# A nanobody against a response regulatory domain-containing protein

Target sequence: MATILLAGVDVFFRGKLEGLLPGHHLITADNIDPPDLVICDVSRIEPEEVADAYPDVPILGFTNHTDTAGLRRAHTAGFDQVIAKSAIDDRAKELVDQLLASVD

Starting nanobody, numbered sequentially along the chain: QVQLVESGGGMVQPGGSLRLSCAASGFIFSEATMSWVRRAPGKGPEWVSTIRRGEKLKNYADSVKGRFTISRDNAKNTLYLQMNSLKPEDTALYYCAAYDFRTKQHHWGQGTQVTVSS

Folding the sequences together gives this model.
């Protein structure tokens, strides 16, 4: 079980992620302890702000599939994976598992 | 003044290997997120790989995963990309990019050309 911070994620996608990630603790506000993973809606928060706040924490971003510049910007700021919003149902659990397991 | 200077590009046959280097100066390299981005002829920029300020968090585009390895040497202020099993579709101008979270600035090199053809 991991603690996952949702940054900029609206109520609709929060509900989807809660259903996809039942074995994890999803939070929406900073804690004293850093999270194990951050999930960020790149269309709602500047990716640099998230990467700067969590420099040692894996980050999964999502945005609209037409936002190719945003996908690249998020990666170059330090996001570990970025997917289209349309891929969340199919890929979110797999990517979260991979990012939580990867360390090197 | 920030400088990023790529080298190591060239012409290679399919299946071959190349190692790209990016020499950095003018910022605190060890604190920066470093990336490789490539631009193929007639296409927009494509993210290839990123390594964050340590050496632990590194990731790759699906198209290069398993064939390319990103690494950094903070003592030498140098970023590397080891490219193995090269394919013609890897032909592109490869750019070194830095994100310095302290200044919130992105920096780009001029690129080094990689050409994979028989």
């Amino acid at each position: 079980m991991a603690t996952i911070l949702l940054a900029g994620v609206d109520v609709f996608f929060r509900g989807k992620l809660e259903g996809l990630l039942p074995g994890h603790h999803l939070i929406t506000a900073d804690n004293i302890d850093p999270p194990d993973l951050v999930i960020c809606d790149v269309s709602r928060i500047e990716p640099e702000e998230v990467a700067d706040a969590y420099p040692d924490v894996p980050i999964l971003g999502f945005t609209n599939h037409t936002d190719t510049a945003g996908l690249r910007r998020a990666h170059t700021a330090g996001f570990d994976q970025v997917i289209a919003k349309s891929a969340i149902d199919d890929r979110a659990k797999e990517l979260v598992d991979q990012l939580l397991a990867s360390v090197d | 003044q920030v400088q990023l200077v790529e080298s190591g590009g060239g012409m290679v046959q399919p299946g071959g290997s190349l190692r790209l280097s990016c020499a950095a100066s003018g910022f605190i390299f060890s604190e920066a997120t470093m990336s490789w981005v490539r631009r193929a002829p007639g296409k927009g920029p494509e993210w290839v790989s990123t390594i964050r300020r340590g050496e632990k968090l590194k990731n790759y585009a699906d198209s290069v995963k398993g064939r390319f390895t990103i690494s950094r040497d903070n003592a030498k202020n140098t970023l590397y990309l080891q490219m193995n099993s090269l394919k013609p579709e890897d032909t592109a101008l490869y750019y070194c990019a830095a994100y310095d979270f302290r200044t919130k600035q992105h920096h780009w090199g001029q690129g080094t050309q990689v050409t994979v053809s028989s």

All structures and binding outcomes here are computed predictions, not measurements.

## CDR1 and CDR3 beside target Thr76

For binding, is the nanobody's Ser35 to Arg mutation an upgrade or a downgrade? A large predicted downgrade. In CDR1, Ser35 only grazes target His75 and Thr76, and with Arg the binder cannot be placed reliably. The long side chain probably lacks room.

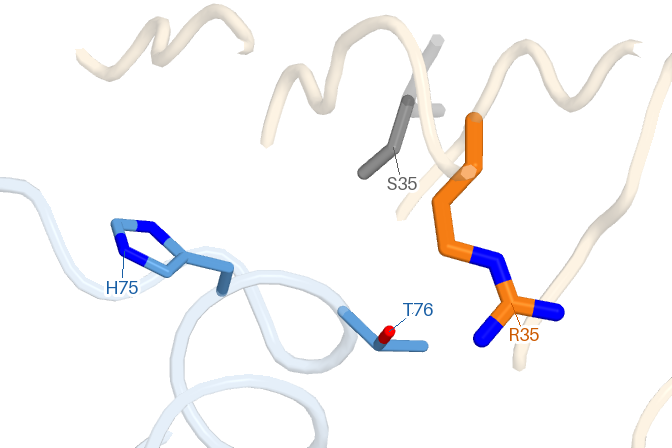
Ser35 to Arg, with the old side chain gray, the new one orange, and target His75 and Thr76 blue. In every panel, a dashed line is a polar contact in that particular model; some don't hold up in repeat predictions, and the text doesn't count them.

What would you expect from changing binder His106 to Tyr? Expect roughly unchanged binding, so His stays. Both rings at this CDR3 position hydrogen-bond to target Glu48 and rest against Thr76. Tyr adds packing on Glu48 without evident benefit.

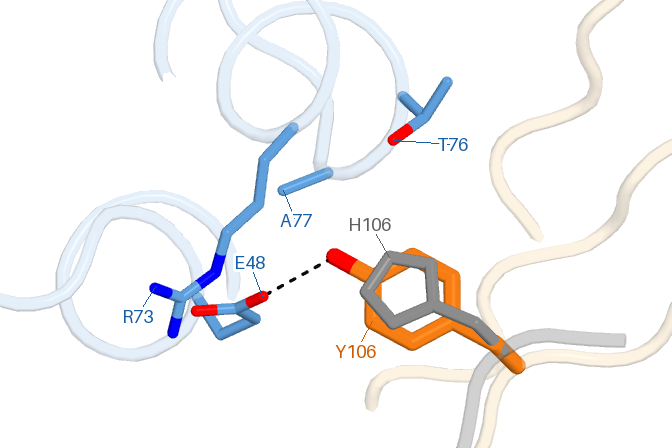
His106 to Tyr beside target Glu48, Arg73, Thr76 and Ala77.

## The loops around target Asp52 and Asp56

Weaker or stronger: the binder with Phe101 to His? Much stronger, by prediction, and this variant becomes the parent sequence, on which the next step builds. In CDR3, Phe simply lies against target Asp52, whereas His also hydrogen-bonds to it and touches Ala51. A compact polar ring probably suits this acidic spot better. Elsewhere, binder Leu57 shifts from target Asp56 to Pro58, Asp80 and Val103.

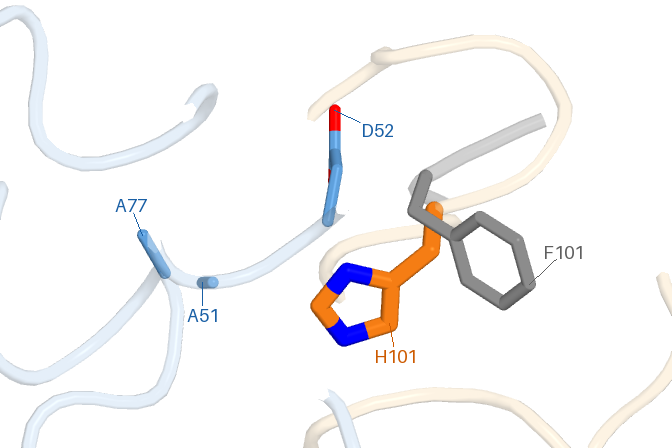
Phe101 to His beside target Ala51, Asp52 and Ala77.

How should the binder with Arg53 to Ile rank against the parent sequence? Below it in predicted binding. Ile keeps this CDR2 position's contact with target Pro55 but cannot replace the salt bridge to Asp56, the likely cost. Binder Leu57 also loses its new packing.

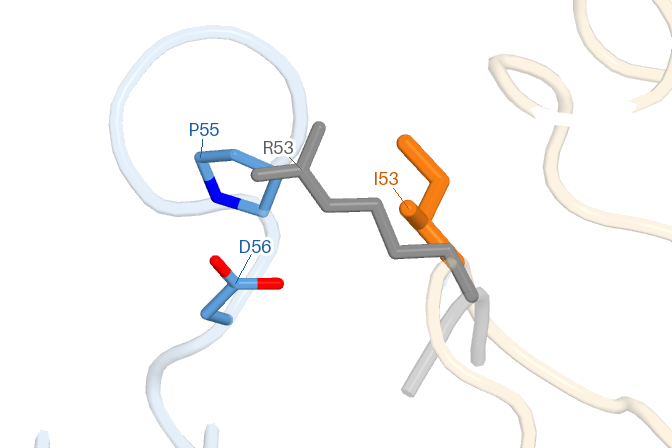
Arg53 to Ile beside target Pro55 and Asp56.

Is changing binder His101 to Arg favourable or unfavourable? Strongly unfavourable for modelled binding. Arg reaches target Pro55, gives up Ala51 and directs its hydrogen bond to the backbone of Asp52. No salt bridge forms, suggesting that the fit of His matters more here than positive charge.

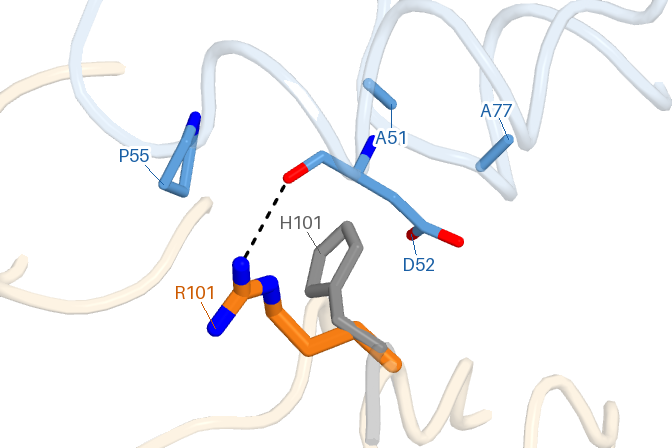
His101 to Arg beside target Ala51, Asp52 and Pro55.

Is the nanobody with Tyr99 to Arg predicted to bind more strongly? Yes, and it becomes the parent sequence. This CDR3 position still packs against target Glu48 and Ala77, while its hydrogen bond to Asp52 becomes a salt bridge. Arg plausibly suits the two nearby acids well enough to outweigh losses elsewhere, including binder Lys104's salt bridge to target Asp52.

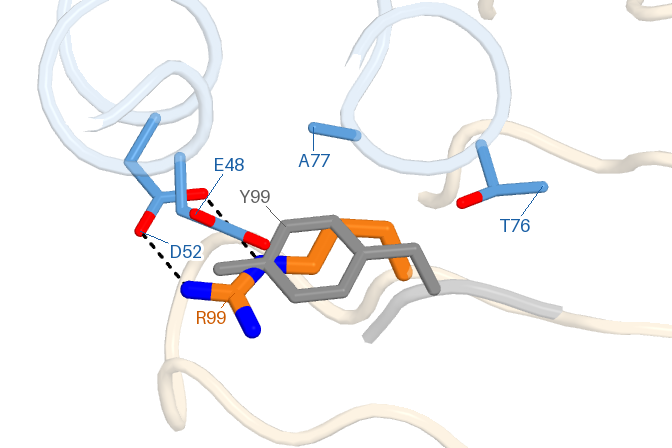
Tyr99 to Arg beside target Glu48, Asp52 and Ala77.

## CDR2 at target Asp80, CDR3 at target Asp52

Is binder Arg52 to Lys an upgrade or a downgrade? Neither; the prediction is a sideways move, and Arg stays. From CDR2, Arg hydrogen-bonds to the target backbone at Tyr54, Pro55, Val57 and Gly78 and forms a salt bridge with Asp80. Lys keeps the bridge and the bonds to Val57 and Gly78, which apparently suffice.

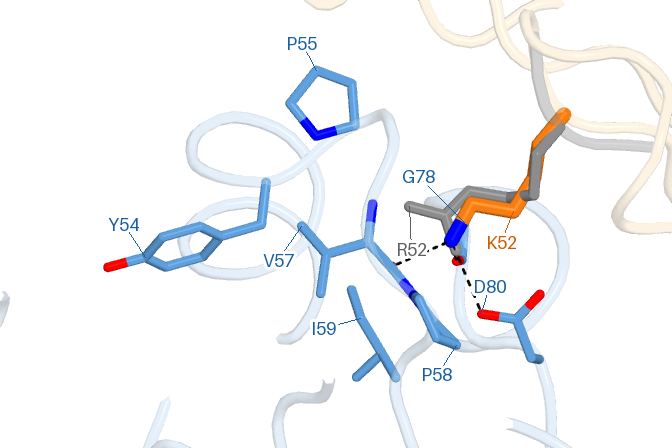
Arg52 to Lys beside target Tyr54, Pro55, Val57, Gly78 and Asp80.

What would you expect from changing binder Asn59 to Ser? Expect stronger binding, and the mutation joins the parent sequence. In CDR2, Asn hydrogen-bonds to the backbone of target Asp80, while Ser just nestles against that residue. A smaller side chain may fit more easily, but the contacts alone do not explain the gain.

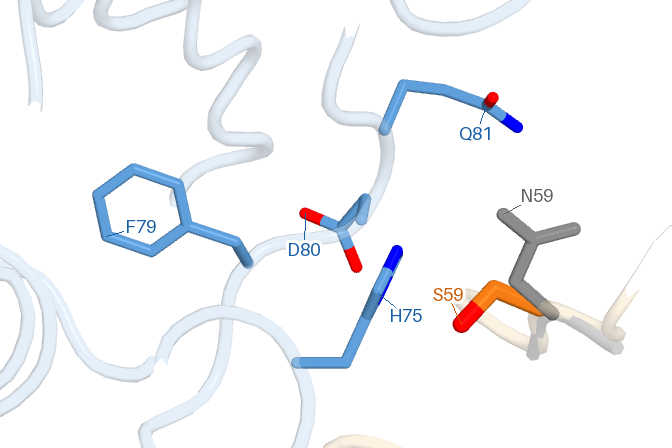
Asn59 to Ser beside target His75, Phe79, Asp80 and Gln81.

Weaker or stronger: the binder with Lys104 to Thr? Neither, as modelled, so Lys remains. This CDR3 residue has already lost its salt bridge and only brushes target Asp52, as does Thr. There seems to be little at stake.

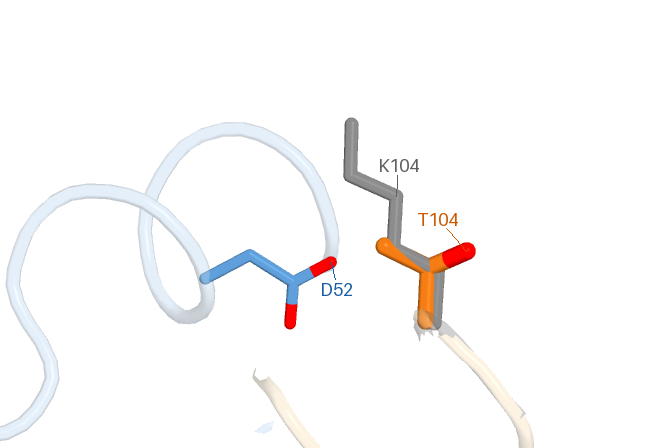
Lys104 to Thr beside target Asp52.

With Ser59 in place, how should binder Arg52 to Lys rank? Level with the parent sequence in predicted binding, so Arg is kept. Lys again drops the backbone bonds to target Tyr54 and Pro55 while holding Val57, Gly78 and Asp80. Either long, positive side chain seems to serve.

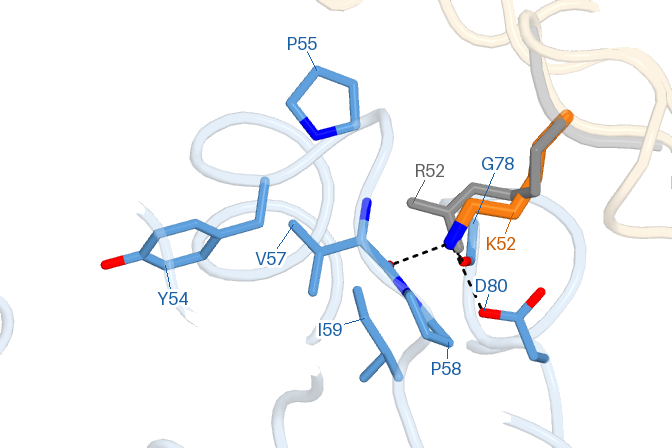
Arg52 to Lys beside target Tyr54, Pro55, Val57, Gly78 and Asp80.

Is changing binder Arg99 to Lys favourable or unfavourable? Unfavourable for computed binding. Lys forms salt bridges with both target Glu48 and Asp52 and still touches Ala77, but no longer packs against Glu48. The contacts give no clear explanation, though Arg's broad, flat guanidinium group may offer a fit that charge alone cannot.

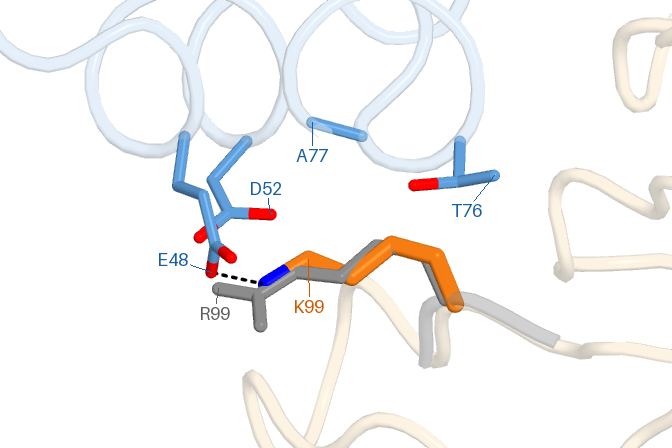
Arg99 to Lys beside target Glu48, Asp52 and Ala77.

## CDR1 and CDR2 along the target's loops

Is the nanobody with Arg52 to Thr predicted to bind more strongly? No, far more weakly, and no dependable bound arrangement emerges. Short and neutral, Thr probably can neither reach the target backbone at Val57 and Gly78 nor pair with Asp80, as Arg and Lys do.

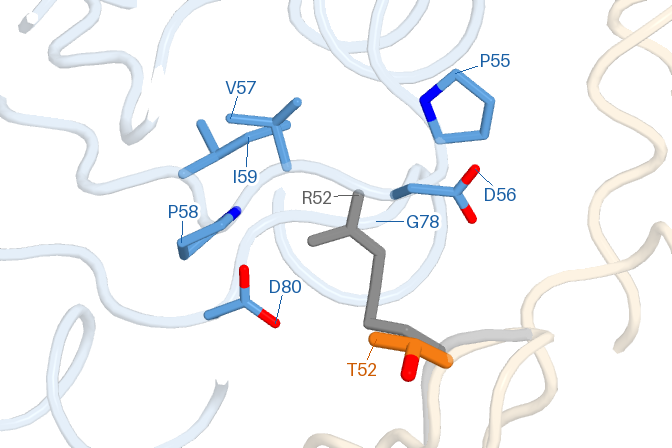
Arg52 to Thr, overlaid on the earlier design's pose, beside target Val57, Gly78 and Asp80.

Is binder Thr50 to Gln an upgrade or a downgrade? A large downgrade in the prediction. In CDR2, Thr hydrogen-bonds to the backbone of target His75. Gln bonds to the backbone of Phe79 instead and presses against His75 and Gly78. Its extra length may unsettle the surrounding fit, since binder Ser35 loses contact with target Thr76.

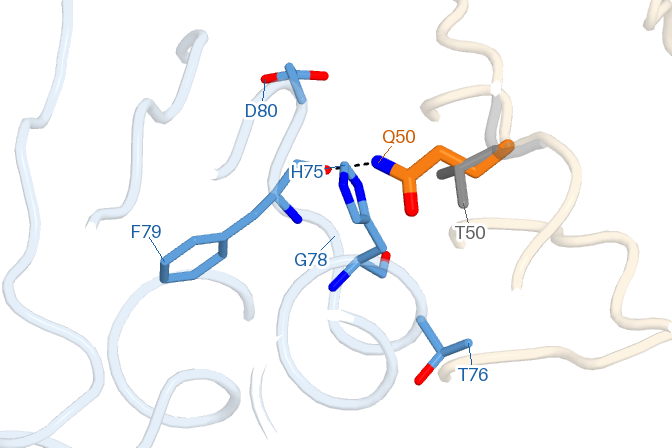
Thr50 to Gln beside target His75, Gly78 and Phe79.

What would you expect from changing binder Thr33 to Gln? Expect much weaker binding. This CDR1 position trades packing on target Gly78 for a hydrogen bond to the backbone of Ala77. Meanwhile, the binder's framework loses both Val37's packing and Pro45's backbone hydrogen bond with target Arg72, suggesting that the longer side chain nudges the nanobody out of position.

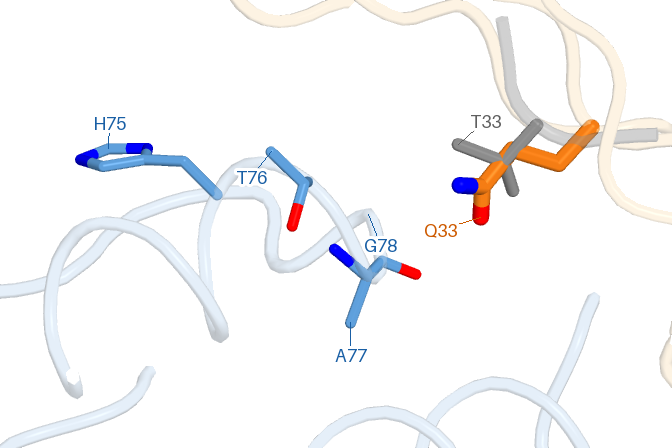
Thr33 to Gln beside target Ala77 and Gly78.

Weaker or stronger: the binder with Arg52 to Tyr? Much weaker, by prediction, with no trustworthy model of the complex. Tyr is large, but its rigid, uncharged ring is probably a poor substitute for a flexible cation that reaches both the target backbone and Asp80.

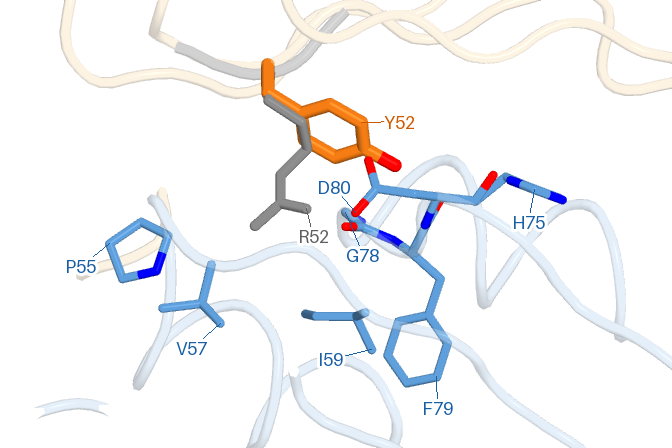
Arg52 to Tyr, overlaid on the earlier design's pose, beside target Val57, Gly78 and Asp80.

How should the binder with Leu57 to Tyr rank against the parent sequence? Below it in computed binding. In CDR2, Leu lies against target Pro58, Asp80 and Val103. Tyr loses Val103, and binder Arg52 and Ser59 stop packing against target Asp80. The smaller aliphatic side chain seems to fit this partly hydrophobic patch better.

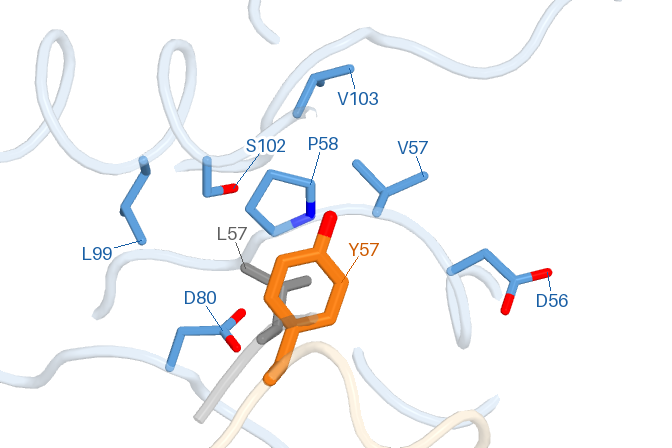
Leu57 to Tyr beside target Pro58, Asp80 and Val103.

Is changing binder Thr33 to Leu favourable or unfavourable? Strongly unfavourable, as predicted, and the binder's placement becomes uncertain. Thr sits against target Gly78, where only backbone is available to pack on. Together with the Gln result, this suggests too little space for a larger residue, polar or not.

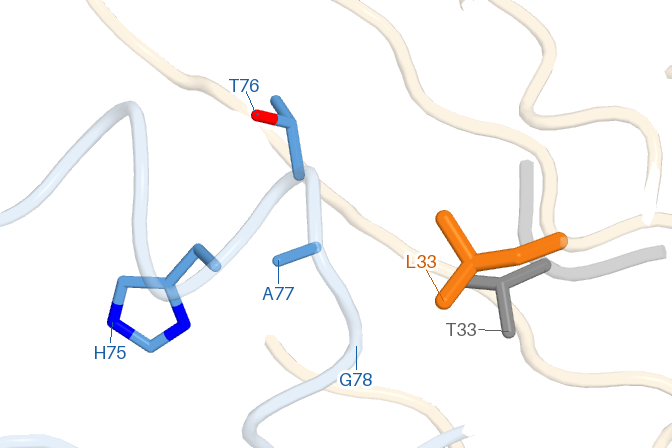
Thr33 to Leu beside target Ala77 and Gly78.

Is the nanobody with Thr50 to Ile predicted to bind more strongly? No, much more weakly. Ile is branched like Thr and touches target Gly78, but has no hydroxyl to bond with the backbone of His75. Both Ile and Gln add bulk and lose that bond, so either effect may be responsible.

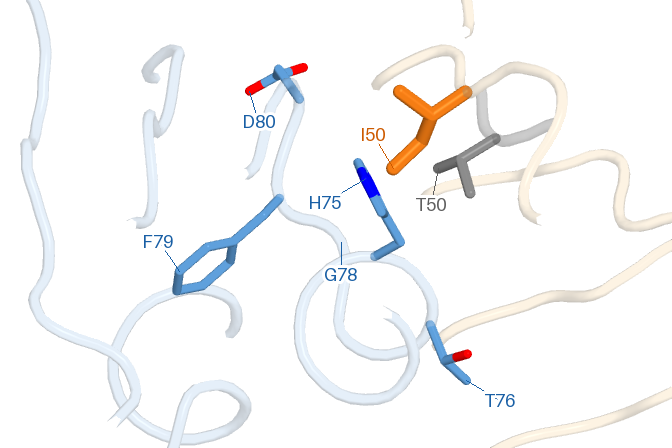
Thr50 to Ile beside target His75 and Gly78.

Is binder Arg53 to Tyr an upgrade or a downgrade? A large predicted downgrade. Tyr rests against target Pro55 and Asp56, but offers Asp56 a neutral hydrogen bond in place of a salt bridge. As with Ile, the missing charge is a likely cause.

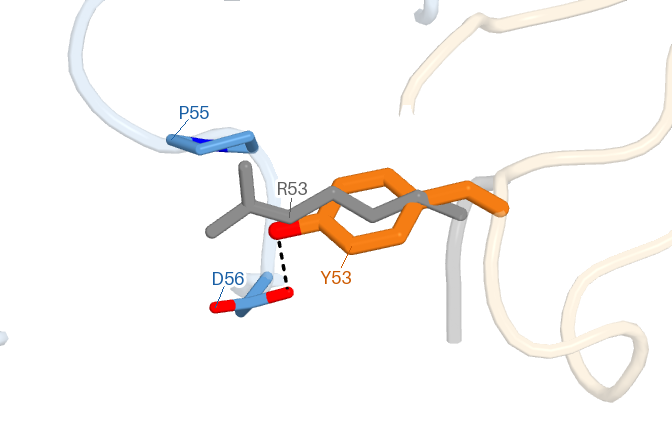
Arg53 to Tyr beside target Pro55 and Asp56.

## The whole interface

The best design carries Phe101 to His, Tyr99 to Arg and Asn59 to Ser, and its predicted binding is far better than that of the start.

Final sequence: QVQLVESGGGMVQPGGSLRLSCAASGFIFSEATMSWVRRAPGKGPEWVSTIRRGEKLKSYADSVKGRFTISRDNAKNTLYLQMNSLKPEDTALYYCAARDHRTKQHHWGQGTQVTVSS

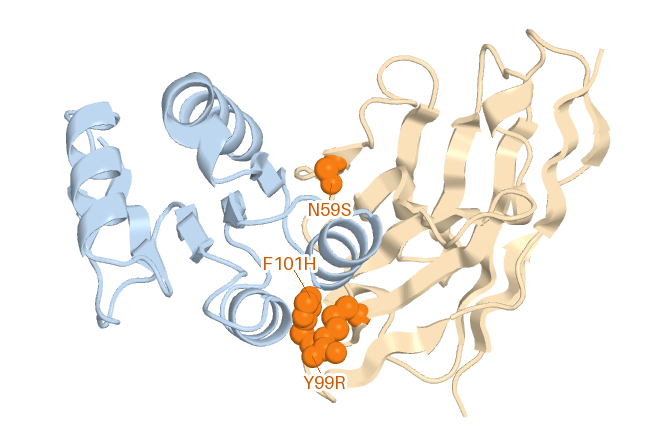
The final complex, with the target pale blue, the binder pale orange and side chains that differ from the start as orange spheres.

What does this target want from a binder? The predictions favour positive side chains facing its acids: Arg or Lys at binder position 52 for target Asp80 and the nearby backbone, Arg53 for target Asp56, and Arg rather than Lys at 99 for target Glu48 and Asp52. At binder position 101 they favour a compact, hydrogen-bonding His over Phe or Arg.

Around these, they favour small residues at binder Thr33, Ser35, Thr50 and Ser59, and an aliphatic Leu57. The binder's framework residues Val37, Pro45 and Trp47 cover target Arg72 and His75, though no step tests them, while positions 104 and 106 each tolerate the one alternative tried. The changes to avoid, by these predictions, are added bulk at binder positions 33, 35 and 50, Tyr at 57, and loss of the positive charge at 52 or 53.